Client: The target is the ribonuclease E inhibitor RraB from Pseudoalteromonas: MMEEFPNDDDGRTLKELAQYGIKTGSKIDIEFYCYAKDLTTAKSICDEKFVSDNYETDIFENEEADSSLESISVYFKKNVILNYENVINEQLELNRILSEFGTKCDGWGALIDSPNS

The starting nanobody is: QVQLQESGGGLVQPGGSLRLSCTASESLSVFDYMGWYRQISGKERELVARIWIYYVRSDYSDSVKGRFTITRDNTKNTVYLQMNSLKRGDTAVYYCNAKYADPSRSDSIWGQGTQVTVSS

Co-folded model of the target and the binder:
């Protein structure tokens, strides 16, 4: 039914992707994300050379929050061979860069075609 | 207009668990994301957790990461928030929220809120 995955957030994400038919070993676009303290920081992260060379980026401003905390997200899209090691290594590389901006990768995900339609 | 119906709030001791549910009046596929916000008395409303409907991806605030889990059941048009290891600081009104996937529909949709009280 499903592959054996580590019992952590990354393993759970891989397990759920498998339930939507996206198996390890597939080459897919995945998106990592972080929170940025303000829009200037978010734009600076996107302009950082390692980031711009390796990822397609986007900025999301959450207008529903009354508070500025976690109101700005930066997304980092990259085509990868999907497996646990690759997702961990990408997050480690991103975190080295993001630490210079006072933030960290908070997770990742992948697009699915249809949520059980 | 889509309606959101919340349930599952209540009174619990520190260290306890609660599961909130939010059922939409139509398919979750009409939304870009759904999530939970909370308003602690005297403070501004803050994000708790968000699930992106067309992705496998969930976002959490730092204050709940590792303790709360957002999940969904697409066949029941329902999103859940499993809250474990509850602390007195989690006492708040919790609101279900949804945002339409169609960019021409800018309105956010909110539930009426459900009270969670963590007290001994």
């Amino acid at each position: 039914m499903m592959e054996e995955f580590p019992n952590d957030d990354d393993g759970r994400t891989l397990k759920e992707l498998a339930q939507y038919g996206i198996k390890t070993g597939s080459k897919i676009d995945i998106e990592f994300y972080c929170y940025a303290k303000d829009l200037t920081t978010a734009k600076s992260i996107c302009d950082e050379k390692f980031v711009s060379d390796n990822y397609e980026t986007d900025i999301f401003e959450n207008e529903e929050a009354d508070s500025s905390l976690e109101s700005i997200s930066v997304y980092f899209k990259k085509n990868v061979i999907l497996n646990y090691e690759n997702v961990i290594n990408e997050q480690l590389e991103l975190n080295r860069i993001l630490s210079e901006f006072g933030t960290k990768c908070d997770g990742w995900g992948a697009l699915i075609d249809s949520p059980n339609s | 207009q889509v309606q959101l119906q919340e349930s599952g709030g209540g009174l619990v001791q520190p260290g306890g668990s609660l599961r909130l549910s939010c059922t939409a009046s139509e398919s979750l596929s009409v939304f870009d994301y759904m999530g939970w916000y909370r308003q602690i008395s005297g403070k501004e409303r803050e994000l708790v957790a968000r699930i992106w409907i067309y992705y496998v991806r969930s976002d959490y605030s730092d204050s709940v990461k590792g303790r709360f889990t957002i999940t969904r059941d697409n066949t029941k048009n329902t999103v859940y928030l499993q809250m474990n290891s509850l602390k007195r600081g989690d006492t708040a009104v919790y609101y279900c929220n949804a945002k339409y996937a169609d960019p021409s529909r800018s309105d956010s949709i909110w539930g009426q809120g459900t009270q969670v009280t963590v007290s001994s």

Consultant: All structures and binding effects described here come from computational prediction, and none from measurement at the bench.

Client: With each chain numbered sequentially, what does Y54F/Y55R in the binder's CDR2 do?

Consultant: The variant is predicted to bind more weakly. In the starting design, binder Y54 makes a backbone hydrogen bond with target I112 and rests against P115, while binder Y55 lies against target E31, A110 and L111. With one hydroxyl removed and the neighboring ring replaced by a charged chain, the binder has no reliable placement. The starting design remains the parent sequence.

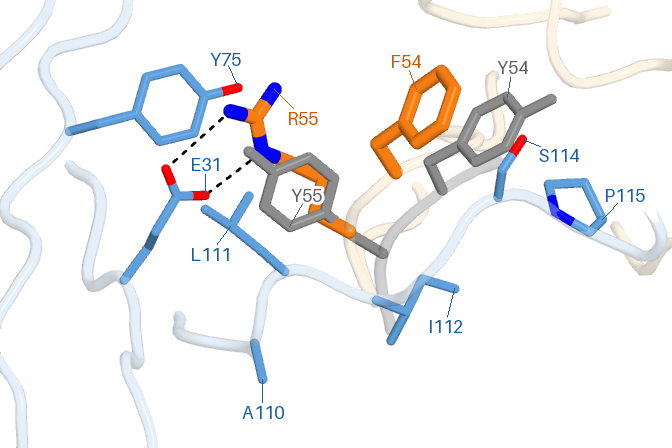
Y54F/Y55R near target E31, L111, I112 and P115, with old side chains gray, new ones orange and target residues blue. Each close-up shows one of several predicted models, with close polar atoms joined by dashes; the description keeps to bonds found in a majority of the models.

Client: What about Y55F alone?

Consultant: It is expected to reduce affinity sharply. Phenylalanine keeps the ring that meets target E31, A110 and L111, yet no dependable complex emerges. Only the hydroxyl is missing, which suggests that it matters, perhaps as a partner for the carboxylate of E31.

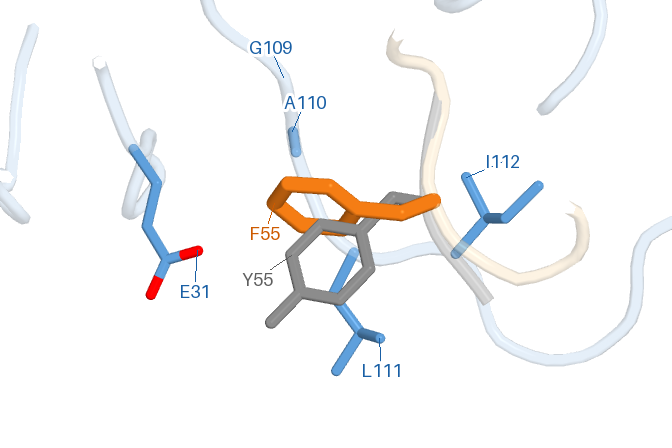
Y55F beside target E31, A110 and L111.

Client: And I53M/Y55L?

Consultant: The calculation strongly disfavors this step. Binder I53, which touches target P115, becomes a more flexible methionine, and position 55 loses both ring and hydroxyl. The binding mode becomes uncertain, and the two effects cannot be separated.

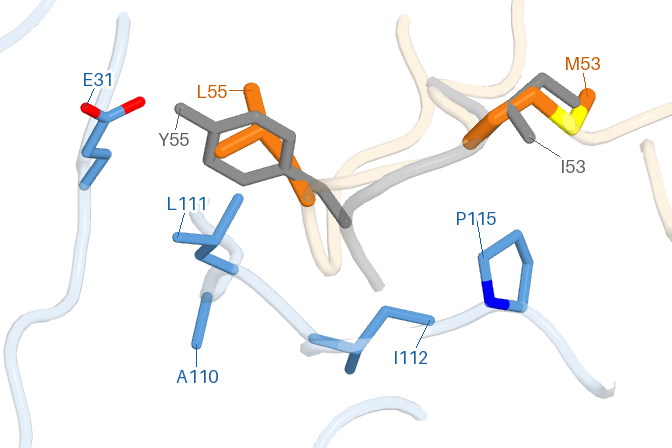
I53M/Y55L overlaid on the parent's pose, near target E31, L111 and P115.

Client: How does Y55R fare by itself?

Consultant: It is predicted to be highly deleterious. Arginine could in principle pair with target E31, but no convincing pose forms, so opposite charge seems a poor replacement for tyrosine's fit. The loss is milder when Y54F accompanies it, a tentative sign that phenylalanine is acceptable at binder position 54.

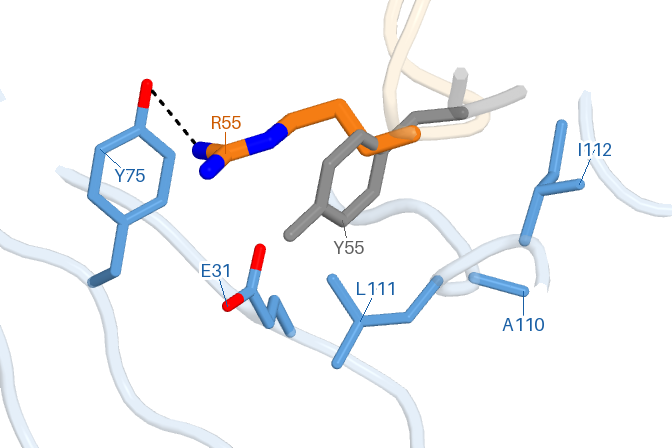
Y55R near target E31, Y75 and L111.

Client: What happens with Y54V/D59M?

Consultant: This variant is predicted to bind much more weakly. Valine removes the ring beside target P115, and methionine lacks the carboxylate of binder D59, which hydrogen-bonds to target Y33. Either could contribute, and the variant's own contacts are unresolved.

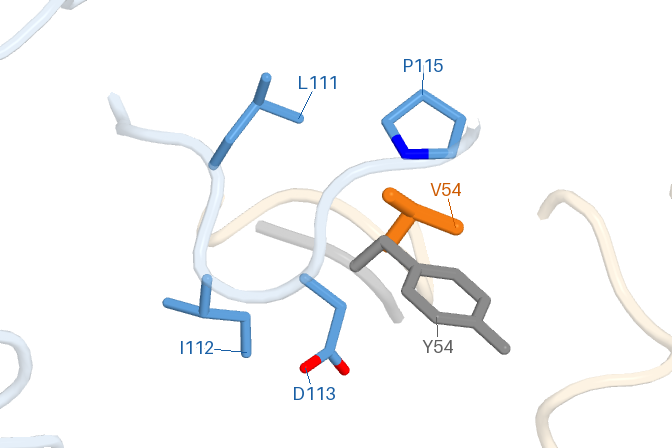
Y54V near target I112, D113 and P115.

Client: What does W52F do?

Consultant: It is predicted to be severely damaging. Binder W52 sits against target F60, and with phenylalanine there the complex is no longer well defined. The smaller ring may cover too little of that aromatic surface, and it also lacks the indole's hydrogen-bond donor.

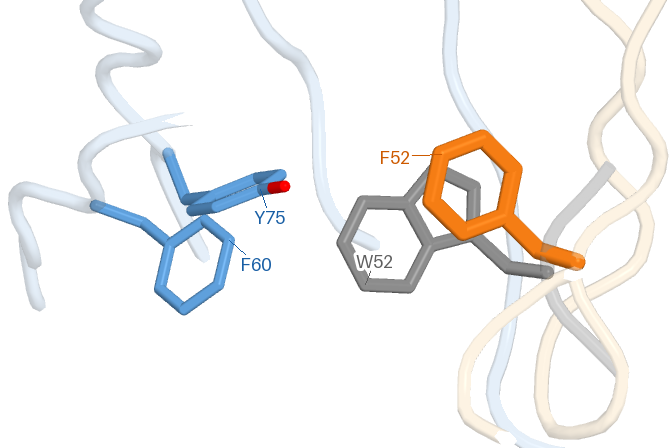
W52F beside target F60 and Y75.

Client: And Y54L?

Consultant: That is expected to reduce affinity greatly. Leucine could still make the backbone bond to target I112, yet the binder finds no settled position. The likely loss is the flat ring against target P115, since proline associates well with aromatic faces.

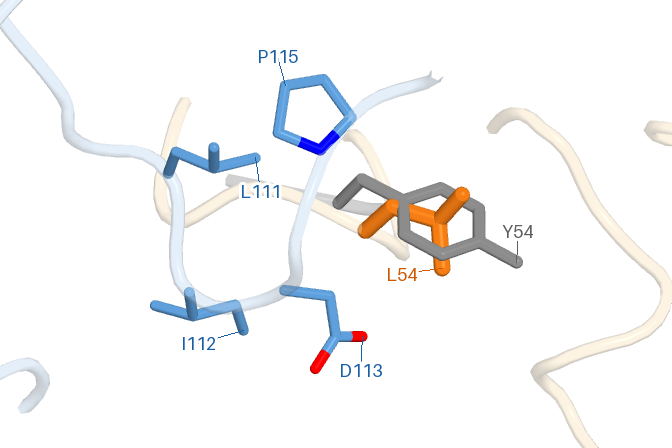
Y54L near target L111, I112 and P115.

Client: How about I53V/Y55N?

Consultant: The pair is heavily disfavored by the calculation. Valine shortens the side chain touching target P115, and asparagine, though polar, lacks tyrosine's reach and surface toward target E31, A110 and L111. Lost packing is plausible, but there is no trustworthy pose to confirm it.

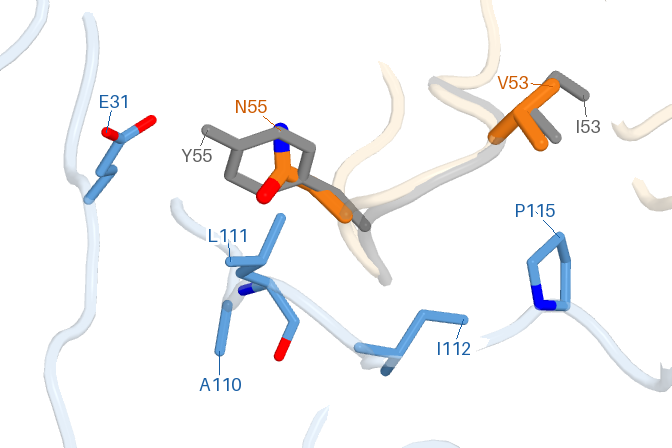
I53V/Y55N overlaid on the parent's pose, near target E31, A110 and P115.

Client: What comes of Y55R/V56L?

Consultant: It is predicted to bind far more weakly. Binder V56 nestles against E16, L17 and Y20 on a target helix while its backbone bonds to target A110. Leucine might crowd that spot, but the variant cannot be placed reliably, and Y55R alone suffices for a large predicted loss.

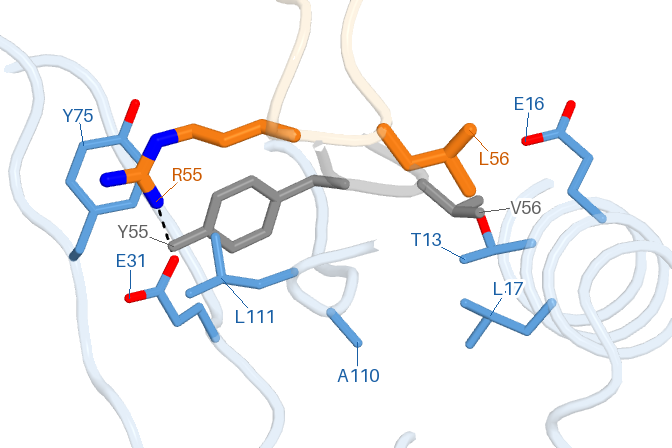
Y55R/V56L near target E16, L17, E31 and A110.

Client: What about the charge reversal R50E?

Consultant: It is predicted to be very damaging. Binder R50 only grazes target Y35, F60, N62, S73 and Y75, so its contacts do not explain why a clear pose disappears. Possibly another negative charge is unwelcome near the target's acidic loop, which carries E63, E64 and D66.

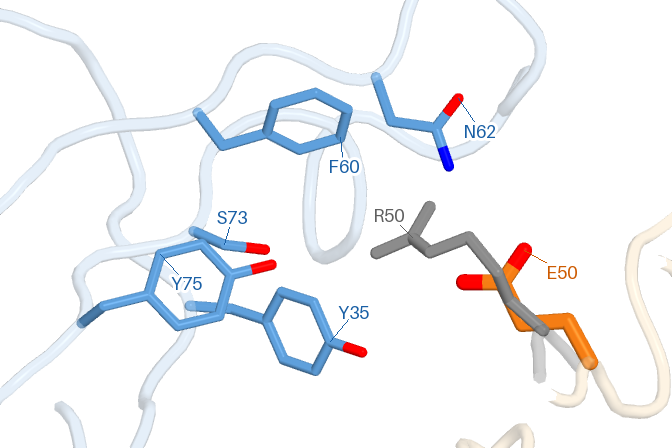
R50E among target Y35, F60, N62 and Y75.

Client: And Y55N/S58F?

Consultant: This step is strongly disfavored by the calculation. Binder S58 hydrogen-bonds through the backbone to target Y33, which phenylalanine could also do, but no credible arrangement emerges. Because binder Y55 is lost too, the result says little about F58 itself.

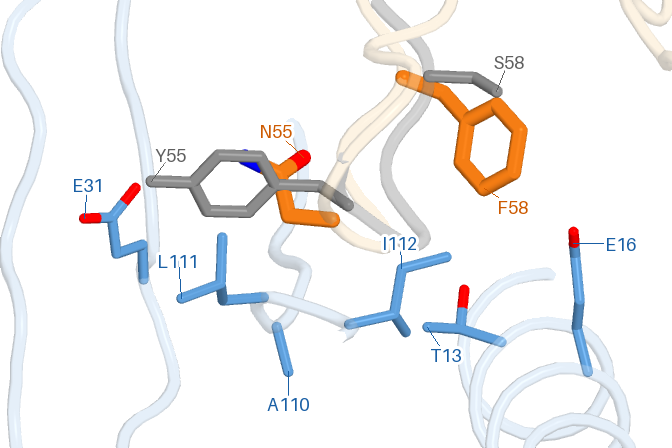
Y55N/S58F overlaid on the parent's pose, near target T13, E16, E31 and L111.

Client: What does Y54W/S58Y give?

Consultant: The variant is predicted to bind more tightly and becomes the parent sequence. Binder W54 keeps the backbone bond to target I112 and covers S114 as well as P115. Binder Y58 keeps the backbone bond to target Y33 and adds packing and a hydrogen bond with E16. Both larger rings reach more target surface, so neither can take sole credit.

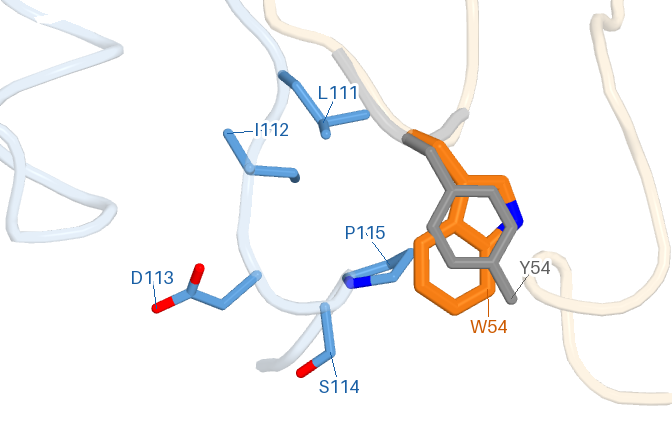
Y54W beside target I112, S114 and P115.

Client: From that parent, what does Y58I do?

Consultant: It is expected to reduce affinity substantially. Isoleucine has neither the ring nor the hydroxyl with which binder Y58 meets target E16, and the binder's placement becomes doubtful. A short, branched side chain may fail to reach the helix.

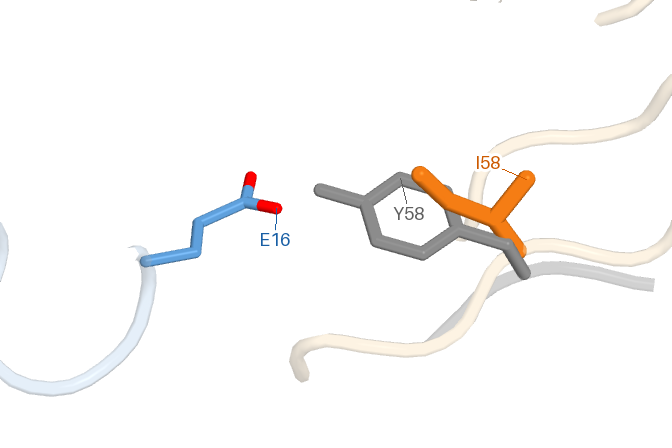
Y58I beside target E16.

Client: How does R57K/K99Y compare?

Consultant: It is predicted to be deleterious, so the parent sequence stays. Binder R57 lies against target Y33, Y75 and G109 and hydrogen-bonds to Y75. Lysine gains a salt bridge to target E31 but gives up that hydrogen bond and the G109 contact. In CDR3, K99 loses its salt bridge to target E63, and tyrosine finds no lasting partner. Binder V56 also loses touch with target T13, and binder D59 shifts its hydrogen bond from target Y33 to Y35. The losses apparently outweigh the gains, though either substitution could be responsible.

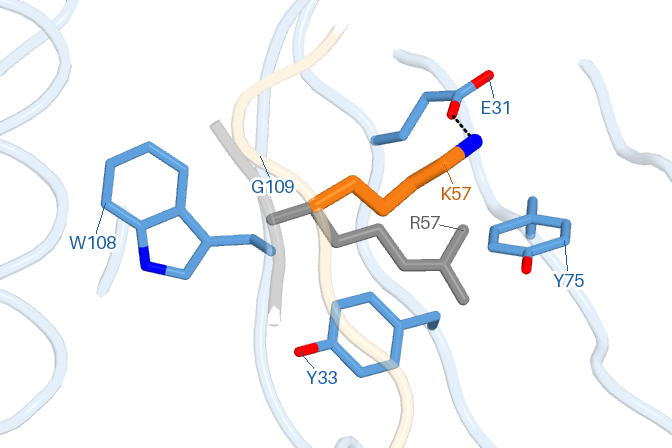
R57K among target E31, Y33, Y75 and G109.

Client: And Y58F/N97P?

Consultant: This step is predicted to be beneficial, and both substitutions enter the parent sequence. Binder F58 gives up the hydrogen bond to target E16 but still leans on it, adds contact with R12 and retains the backbone bond to target Y33. The ring therefore seems more important than the hydroxyl. In CDR3, N97 only brushes target E64 and proline makes no consistent contact here, though it might stiffen the loop. Their separate contributions are unknown.

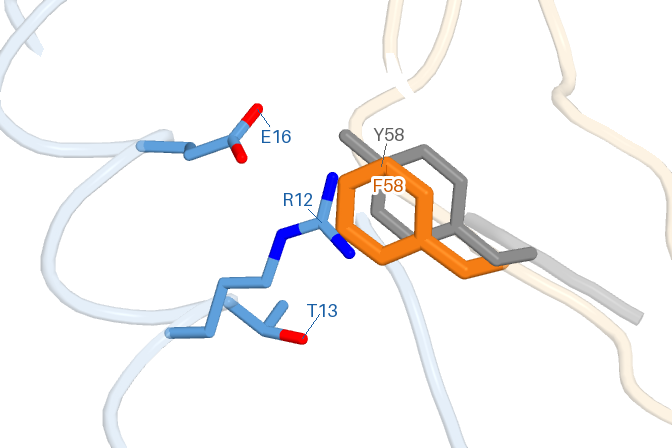
Y58F beside target R12, T13 and E16.

Client: What about S27Q/S29D in CDR1?

Consultant: It is predicted to be neutral and is not carried forward. Binder position 27 skims target N116 either way. Binder S29 lightly touches target P115, whereas aspartate contacts and hydrogen-bonds to N116. Binder Y55 also gains a hydrogen bond to target E31, and binder N74 a contact with N116. Contacts so near the target's chain end may be worth little if it is mobile.

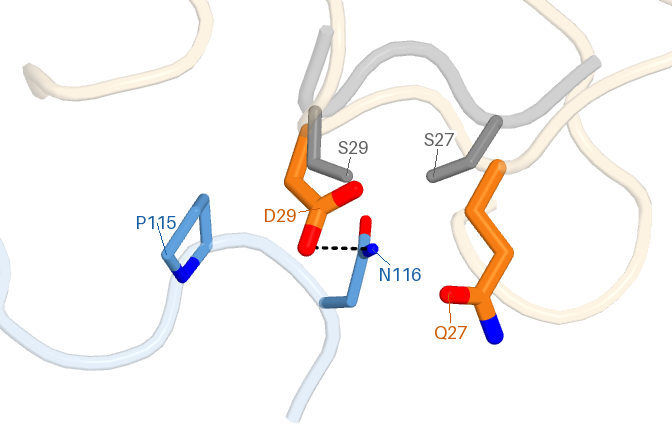
S27Q/S29D near target P115 and N116.

Client: What does R57L do?

Consultant: It is expected to enhance affinity and joins the parent sequence. Binder R57 now rests on just target Y33 and Y75, while leucine touches both plus W108 and G109. This largely aromatic patch appears to suit a compact hydrophobic side chain better than a long, charged one. Elsewhere, binder S29 gains a hydrogen bond to target N116, binder Y33 gains packing and a hydrogen bond with target E64, and binder K65 is no longer close to the like charge of target K104.

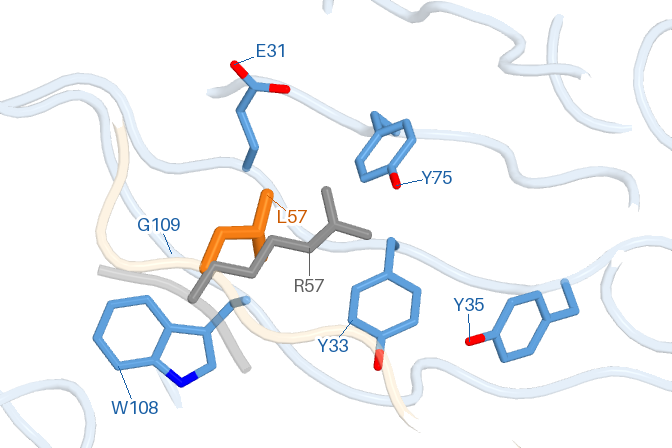
R57L among target Y33, Y75, W108 and G109.

Client: Which design comes out best overall?

Consultant: The one carrying Y54W/R57L/S58F/N97P, which is predicted to bind far more tightly than the start, with a confidently modelled interface: QVQLQESGGGLVQPGGSLRLSCTASESLSVFDYMGWYRQISGKERELVARIWIWYVLFDYSDSVKGRFTITRDNTKNTVYLQMNSLKRGDTAVYYCPAKYADPSRSDSIWGQGTQVTVSS

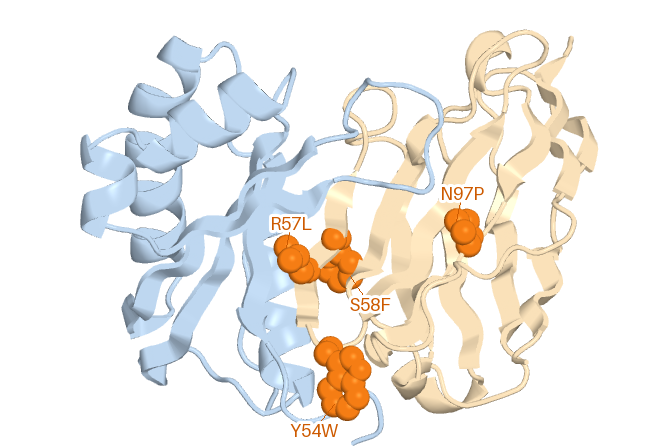
The whole final complex, with the target pale blue, the binder pale orange and the side chains of Y54W/R57L/S58F/N97P as orange spheres.

Client: So what does this target want from a binder?

Consultant: The predictions favor an aromatic-rich CDR2 anchored by backbone hydrogen bonds to target Y33, A110 and I112. On the binder, that means tryptophan at 52 against target F60 and Y75, a large ring at 54 over target P115, and tyrosine at 55, which hydrogen-bonds to target E31 in the final model. They also favor leucine at 57 by target W108, and a ring at 58 against the target helix that binder V56 also touches.

Outside CDR2, binder Y33, Y37, R45, K99, S108 and W110 hold the target's acidic loop, though none is varied alone. The predictions argue against replacing binder Y55, shrinking W52, putting aliphatic side chains at 54 or isoleucine at 58, and reversing the charge at 50.